Our starting design was a nanobody, modelled against the XRE-family helix-turn-helix domain of a DNA-binding transcriptional regulator from Oceanospirillaceae. Nothing here was measured: every structure and every outcome is a computed prediction.

The target sequence: MGMSISVSEKIRAIRDSEGMGRKAFADKLGISQRTLESIENKGTDPSSSILKAICKGYPAYTFWLTLDTVNPEIGQISPELKETASEYGKTGTDTE

The starting nanobody, numbered sequentially along its chain rather than by an antibody scheme: EVQLVESGGGLVQAGGSLRLSCVASGITIEDATIAWYRQPPGNERDWVATILDDAAYYADSVKGRFTVSRDNAKNTLYLQMNSLEPEDTATYYCWDVNNIIWGQGTLVTVSS

A model of the two together, with the target as the first chain:
């Protein structure tokens, strides 16, 4: 059983999970901030080029964004799964 | 050109601890998604843990007992194994998810 939310809602969730503001997220993906605002605030369906840009910039969410599934064995995650990992088993930058 | 070399395996008593190493060359471990797998004798490879960015993900069977970590300066991934049980006996492998490169493995034997 999986939770099903819209692609637009998933895009916002990815951005929030990565701790990024809209401008930084849009800049990283090479898309306009206005386009991102339309997707997130108005629920506008992203074009295939926008989806591709997101999956290229954040490949770990590709399965979740497009197929509603995760597979941490091969590094495919969701914001919910990442939140659990960050709270318990997080590995930090080495100090050596 | 990409290589992963596991080490640190050996014979250990049940309840004991062991730390495995995975030394990478040809890739930067900080930028990679690396997983630990294990293959018990006569069985299929089982997923153990994956490190991705600043997070670690664990199979339920090892959660709370095993911890992954990185030493970016040494380009090395570690698997700290505590509270070992005989069913943890296996050859342990590290695997680069994106380049589909496996190491040669390191054998861990846990005796009762």
């Amino acid at each position: 059983m999986g939770m099903s939310i819209s692609v637009s809602e998933k895009i916002r969730a990815i951005r929030d999970s990565e701790g990024m503001g809209r401008k930084a997220f849009a800049d990283k993906l090479g898309i306009s901030q206005r386009t991102l605002e339309s997707i997130e605030n108005k629920g506008t369906d992203p074009s295939s080029s926008i989806l591709k840009a997101i999956c290229k910039g954040y490949p770990a969410y590709t399965f979740w964004l497009t197929l509603d599934t995760v597979n941490p064995e091969i590094g495919q995650i969701s914001p919910e799964l990442k939140e659990t990992a960050s709270e318990y088993g997080k590995t930090g930058t080495d100090t050596e | 050109e990409v290589q992963l070399v596991e080490s640190g395996g050996g014979l250990v008593q049940a309840g004991g601890s062991l730390r495995l190493s995975c030394v990478a060359s040809g890739i930067t471990i900080e930028d990679a998604t690396i997983a630990w797998y294990r293959q018990p004798p006569g069985n299929e490879r089982d997923w153990v843990a994956t490190i991705l960015d600043d997070a670690a993900y664990y199979a339920d069977s090892v959660k709370g007992r095993f911890t992954v970590s990185r030493d970016n300066a040494k380009n090395t991934l570690y698997l700290q194994m505590n509270s070992l049980e005989p069913e943890d006996t296996a050859t342990y492998y590290c695997w680069d998810v994106n380049n589909i490169i496996w190491g040669q493995g390191t054998l861990v034997t846990v005796s009762s």

The binder sat mainly against a target loop running from Pro72 to Ile77. Its framework residue Trp47 lay on target Pro72 and Glu73, and Thr50, in CDR2, hydrogen-bonded to their backbone. Further along CDR2, Leu52 rested on target Ala60, Gly75 and Ile77, while Tyr57 spanned Pro72, Ile77, Leu81, Lys82 and Ala85. From CDR3, Trp95 and Val97 both met target Ile74. Binder Asp71 lay near a like charge, target Glu96.

We begin with T33L+T50V+D54G+A55P, whose predicted effect was strongly negative: the binder could no longer be placed reliably. Valine resembles threonine in shape but lacks its hydroxyl, so it could not reproduce a side-chain hydrogen bond to the target's Pro72 and Glu73 backbone. That is a plausible cause, though glycine and proline could also have reshaped CDR2, and leucine added bulk beside target Gly75.

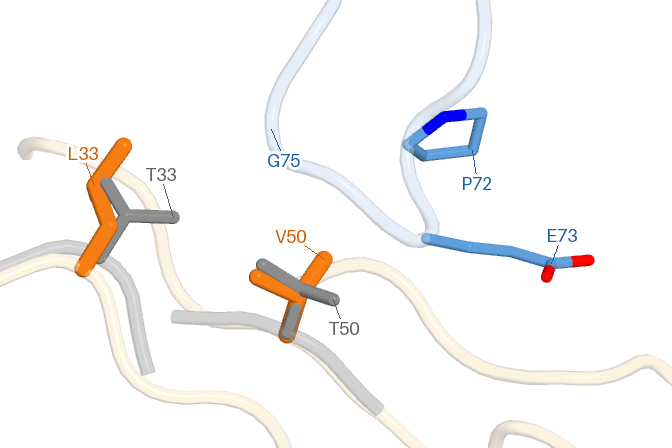
T50V and T33L, overlaid on the earlier pose near target Pro72, Glu73 and Gly75, with old side chains gray, new ones orange and target residues blue. Here and below, any dashes link polar atoms that lie close in one sampled model; some don't hold up in repeat predictions, and the text doesn't count them.

With L52I+D53E+A55L+Y57F, the modelled interface was essentially unchanged in quality. Binder Leu55 gained packing against target Lys82 and Ser86, and Phe57 kept the tyrosine's partners apart from Lys82. But Ile52 held only target Gly75, giving up Ala60 and Ile77, and Glu53 brought a negative charge close to target Glu18. Gains and losses may have cancelled, and the starting design stayed in place.

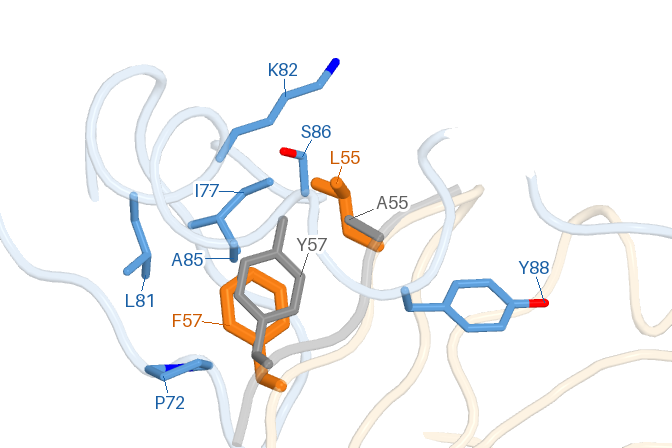
Y57F and A55L with target Pro72, Ile77, Leu81, Lys82, Ala85 and Ser86.

T33N+T50M made the nanobody much less likely to bind, by the model, and left no dependable pose. Binder Thr33 had only grazed target Gly75, whereas Thr50 had been bonded to the loop's backbone. Methionine is longer and has no hydroxyl, which makes position 50 the likelier culprit, although the two changes were not separated.

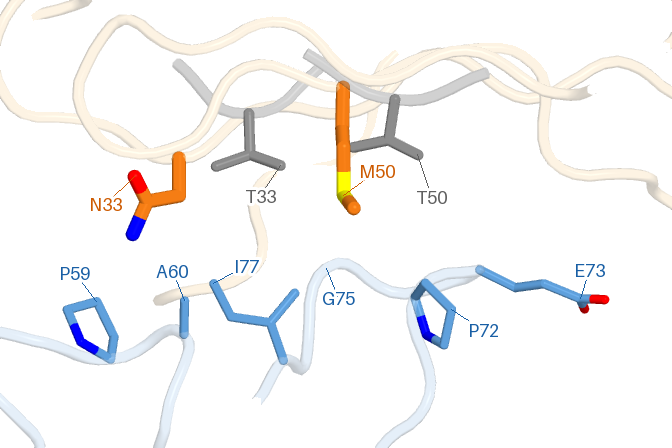
T50M and T33N beside target Pro72, Glu73 and Gly75.

Next came A35N+T50Y, and the modelled interface deteriorated sharply, again without a settled pose. Tyrosine does carry a hydroxyl, but at the far end of a large ring, probably out of position for the bond that Thr50 made. Asparagine also enlarged binder position 35, where alanine had just brushed target Glu73.

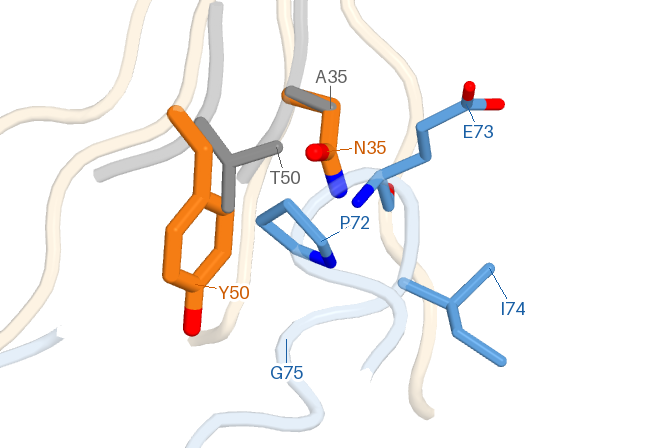
T50Y and A35N, overlaid on the earlier pose, with target Pro72 through Gly75.

For L52Y+D53Q, the predicted effect was positive. Binder Tyr52 kept leucine's packing on target Ala60 and Ile77, exchanged Gly75 for Lys82, and hydrogen-bonded to Glu18. Where Asp53 had lacked a steady partner, Gln53 bonded to both Glu18 and Lys82 of the target. A neutral amide can donate to an acid and accept from a lysine, so it seems well suited to this pair. Elsewhere, binder Thr33 settled onto target Gly75 and binder Tyr58 onto Ser86, while Tyr57 let go of Lys82. This became the best design so far, and both substitutions were carried forward.

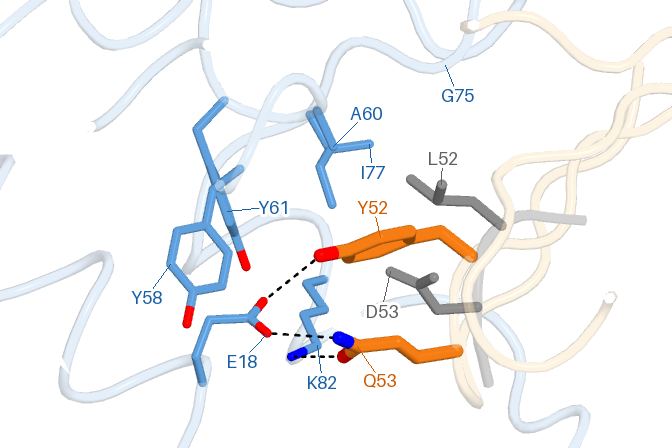
L52Y and D53Q with target Glu18, Ala60, Gly75, Ile77 and Lys82.

On that background, T50V+I51Q+Q53K+V97T had a large negative effect in the prediction, with no trustworthy placement. The binder lost the hydroxyl at position 50, and polar residues replaced Ile51, which had lain against target Tyr88, and Val97, against Ile74. Lysine at 53 might suit target Glu18, but would be expected to repel Lys82. The blame cannot be divided among the four.

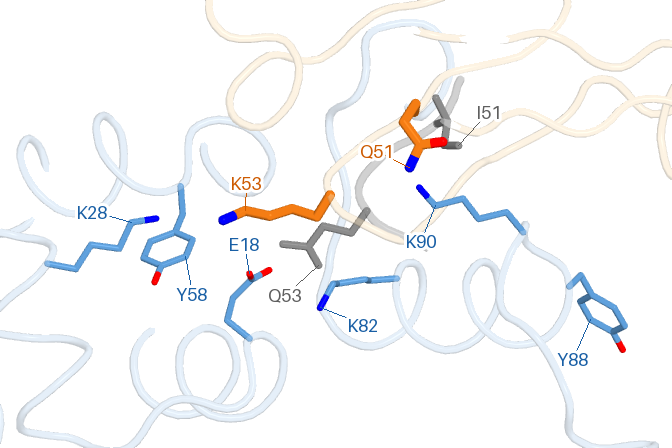
Q53K and I51Q with target Glu18, Lys82 and Tyr88.

The variant T50S+Y58I+W95I+N98W was less likely to bind, by the model. Binder Ser50 preserved the hydrogen bond to the backbone of target Pro72, consistent with a small hydroxyl side chain fitting there. However, Ile95 lost tryptophan's contact with target Ile74, Ile58 lost tyrosine's with Ser86, and Trp98 reached only Pro59, as asparagine already had. Binder Thr33 and Trp47 also came away from target Gly75 and Pro72, respectively. Thinner packing may explain the decline.

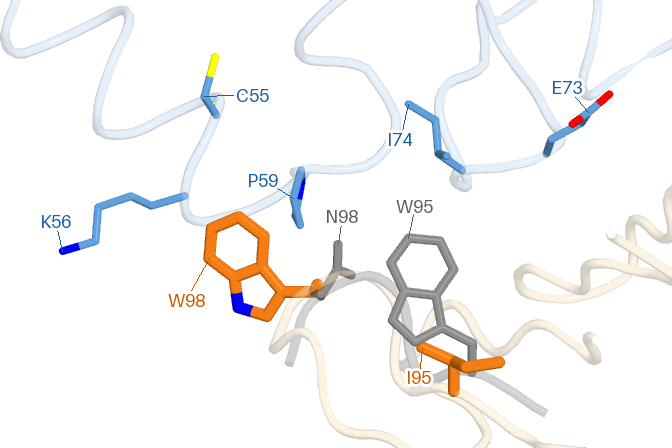
N98W and W95I near target Pro59, Glu73 and Ile74.

I51T+Y57Q caused a steep deterioration of the modelled interface, and the pose became uncertain. The ring of binder Tyr57 had covered a nonpolar patch made of target Pro72, Ile77, Leu81 and Ala85, for which a flexible, polar glutamine is probably a poor match. Threonine also offered less hydrocarbon than Ile51 toward target Tyr88.

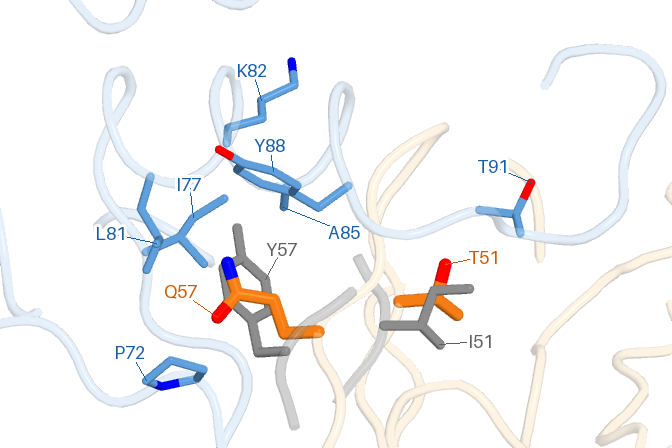
Y57Q and I51T with target Pro72, Ile77, Leu81, Ala85 and Tyr88.

When Y52G+D54I+Y57W+V97L was tried, the predicted effect was heavily negative and no clear pose emerged. Glycine removed the whole binder side chain that had bonded to target Glu18 and covered Ala60, Ile77 and Lys82. That loss could be enough, so we cannot tell whether tryptophan was too large at 57, or what Ile54 and Leu97 contributed.

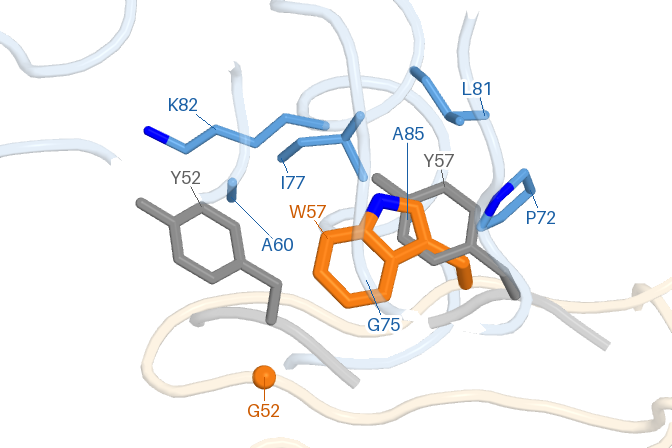
Y57W and Y52G with target Ala60, Pro72, Ile77, Leu81 and Lys82.

The single substitution T50D left the binder far less likely to bind, by the model, with no reliable pose. Here the responsibility is clear. The backbone of target Pro72 offers only a carbonyl oxygen, which needs a hydrogen-bond donor. Threonine and serine can donate, whereas charged aspartate cannot, and it would also put an acid near target Glu73.

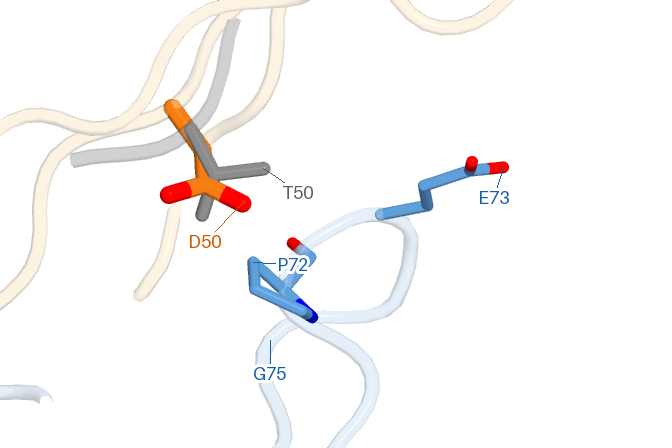
T50D, overlaid on the earlier pose, beside target Pro72, Glu73 and Gly75.

Under D54E+Y58L+V97A+N98E, the modelled interface deteriorated. Binder Glu54 came only fleetingly near target Lys82, Lys90 and Thr91, so the longer acid gained no firm partner. Meanwhile Leu58 lost the contact with target Ser86, Ala97 scarcely reached Ile74, and Glu98 loosened from Pro59. Several modest losses probably added up.

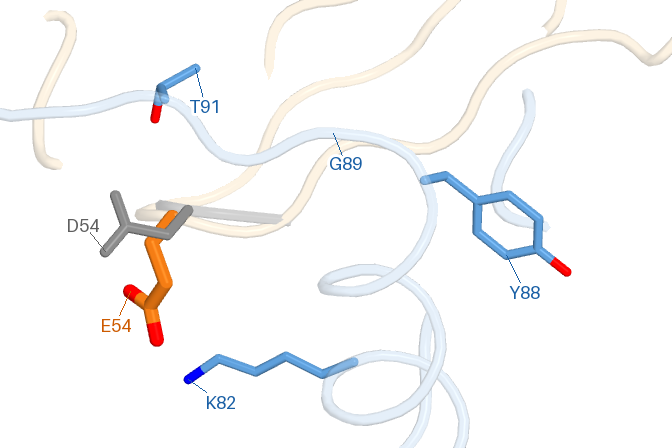
D54E with target Lys82, Tyr88, Gly89 and Thr91.

Y52I, on its own, had a negative predicted effect. Isoleucine still packed on target Ala60, Gly75 and Ile77, but could not hydrogen-bond to Glu18. The pose shifted, binder Gln53 lost its bonds to both Glu18 and Lys82, and Thr33 left target Gly75. A new bond from binder Arg70 to target Tyr88 did not compensate. This suggests that Tyr52 both makes its own contacts and holds its neighbor in position.

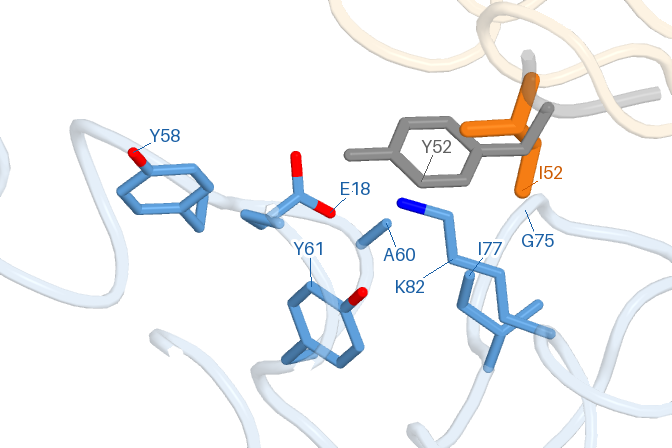
Y52I with target Glu18, Ala60, Gly75, Ile77 and Lys82.

With A55P+Y57N+Y58P+V97I, binding became much less likely by the model, which found no convincing placement. Asparagine took the binder's aromatic ring off the nonpolar patch around target Ile77 and Leu81. The prolines replaced residues that had rested on target Lys82 and Ser86, and may have distorted the binder's backbone as well. Any effect of Ile97 was hidden among these changes.

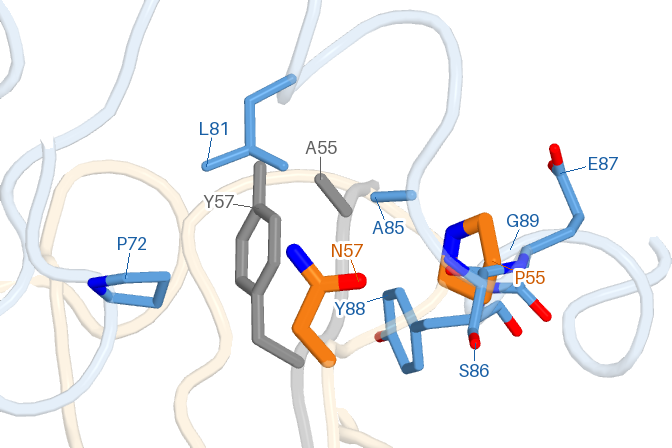
Y57N and A55P, overlaid on the earlier pose, near target Pro72, Leu81, Ala85 and Ser86.

The pair Y52D+D54Y brought a severe predicted deterioration and no stable pose. Aspartate stripped away the binder's ring over target Ala60 and Ile77, and put a negative charge where a donor to Glu18 had been. Tyrosine at 54, a position that had only skimmed target Ser86 and Tyr88, did not make up for it and may have added problems of its own.

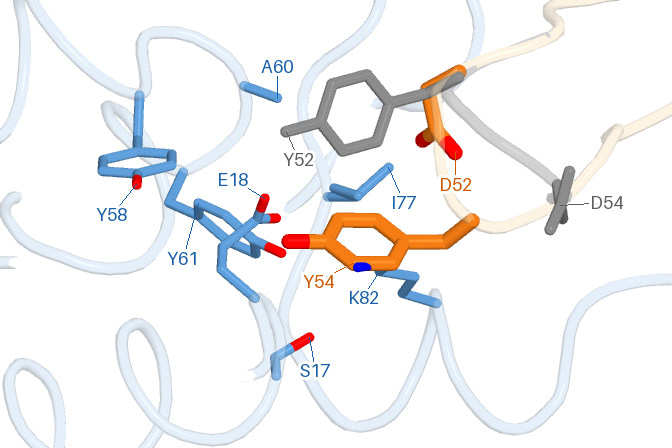
Y52D and D54Y, overlaid on the earlier pose, with target Glu18, Ala60, Ile77 and Lys82.

T33S+Y58L was negative in its predicted effect. Binder Ser33 kept its packing on target Gly75 and even added a hydrogen bond to that residue's backbone. But Leu58 left target Ser86 and the pose moved, parting binder Ile51 from target Tyr88 and breaking a backbone-to-backbone bond between binder Ala56 and Ser86. The new hydrogen bond apparently did not offset the disturbance along CDR2.

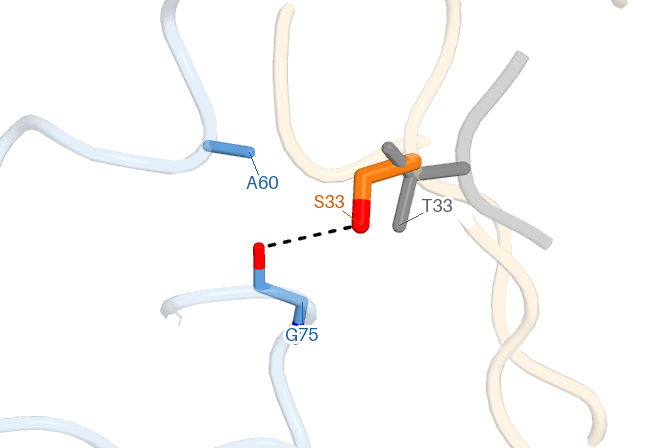
T33S with target Ala60 and Gly75.

Then came Y57F alone, and the modelled interface improved. Phenylalanine covered the same target residues as tyrosine, namely Pro72, Ile77, Leu81 and Ala85, while binder Tyr58 lost its contact with Ser86. The contacts therefore do not explain the gain. One possibility is that this nonpolar patch prefers a ring with no hydroxyl to bury. Phe57 joined Tyr52 and Gln53 in the best design so far.

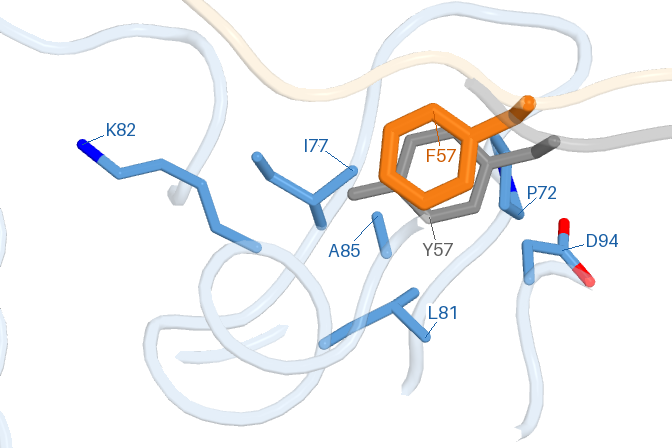
Y57F with target Pro72, Ile77, Leu81, Lys82 and Ala85.

After T33Y+T50E, the modelled interface deteriorated drastically and could not be positioned with confidence. Glutamate, like aspartate, has no hydrogen to donate to the backbone of target Pro72. Tyrosine may also have crowded target Gly75, where the binder's small Thr33 had fitted.

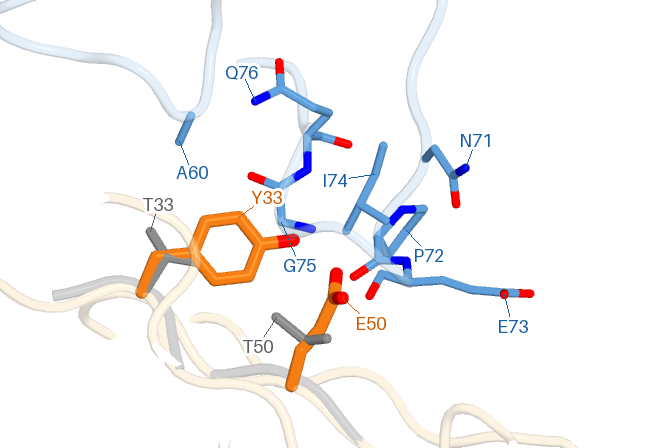
T33Y and T50E, overlaid on the earlier pose, with target Pro72, Glu73 and Gly75.

I29V+E30S+A56I+V97T made the nanobody more likely to bind, by the model, and all four substitutions were kept. Binder positions 29 and 30 had no lasting target contact before or after. Ala56 had been only grazing target Ala85, whereas Ile56 formed the backbone-to-backbone bond with Ser86, seen earlier with alanine. Isoleucine may help indirectly, since β-branched residues favor an extended backbone. Binder Thr97 kept valine's contact with target Ile74 and added Gly75. No single substitution can be given the credit.

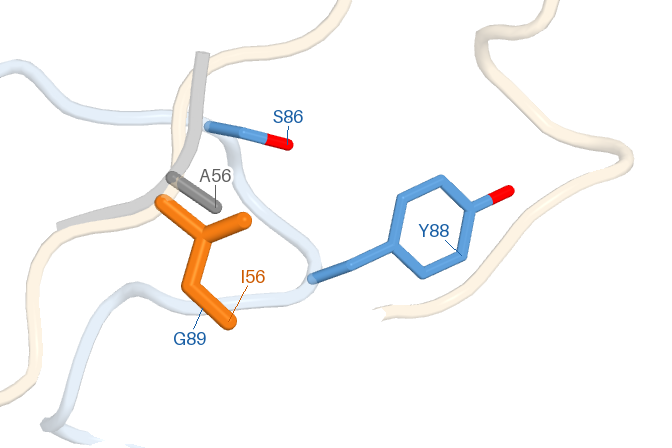
A56I with target Ser86, Tyr88 and Gly89.

That variant was the best overall, differing from the start by I29V+E30S+L52Y+D53Q+A56I+Y57F+V97T. Its interface was modelled with confidence, and it was predicted to be far more likely to bind than the starting design.

The final sequence: EVQLVESGGGLVQAGGSLRLSCVASGITVSDATIAWYRQPPGNERDWVATIYQDAIFYADSVKGRFTVSRDNAKNTLYLQMNSLEPEDTATYYCWDTNNIIWGQGTLVTVSS

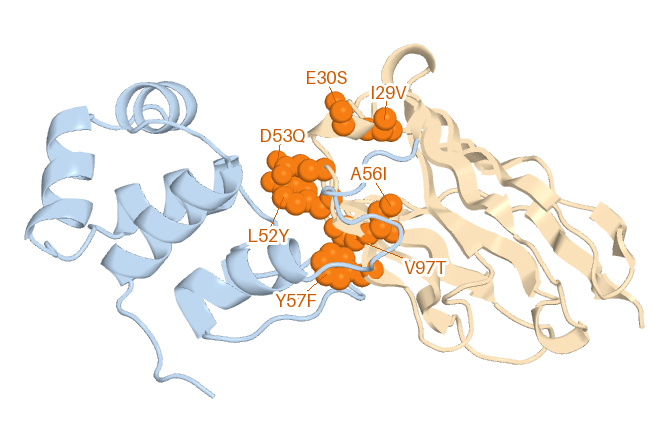
The whole final complex, with the target pale blue, the binder pale orange and side chains that differ from the start as orange spheres.

So what does this target want from a binder? The predictions favor a small hydroxyl side chain at binder position 50, preferably the original threonine, bonded to the backbone of target Pro72. They favor tyrosine at 52, covering target Ala60 and Ile77 while reaching Glu18, together with a neutral glutamine at 53 that bridges Glu18 and Lys82. At 57 they favor phenylalanine on the nonpolar patch of target Pro72, Ile77, Leu81 and Ala85.

The support around that core is less well isolated. In the best model, binder Trp47 and Tyr37 met the target's Pro72–Glu73 stretch, Trp95 and Thr97 held Ile74, Thr33 lay on Gly75, Asn98 lay on Pro59, and the backbone of Ile56 paired with Ser86. The predictions argue against an acid at binder position 50 and against giving up the ring at 52. More tentatively, since these came only in combinations, they also discourage bulky or nonpolar residues at 50, polar amides at 57, prolines in CDR2, and replacing the binder's Tyr58 or Trp95 with aliphatic side chains.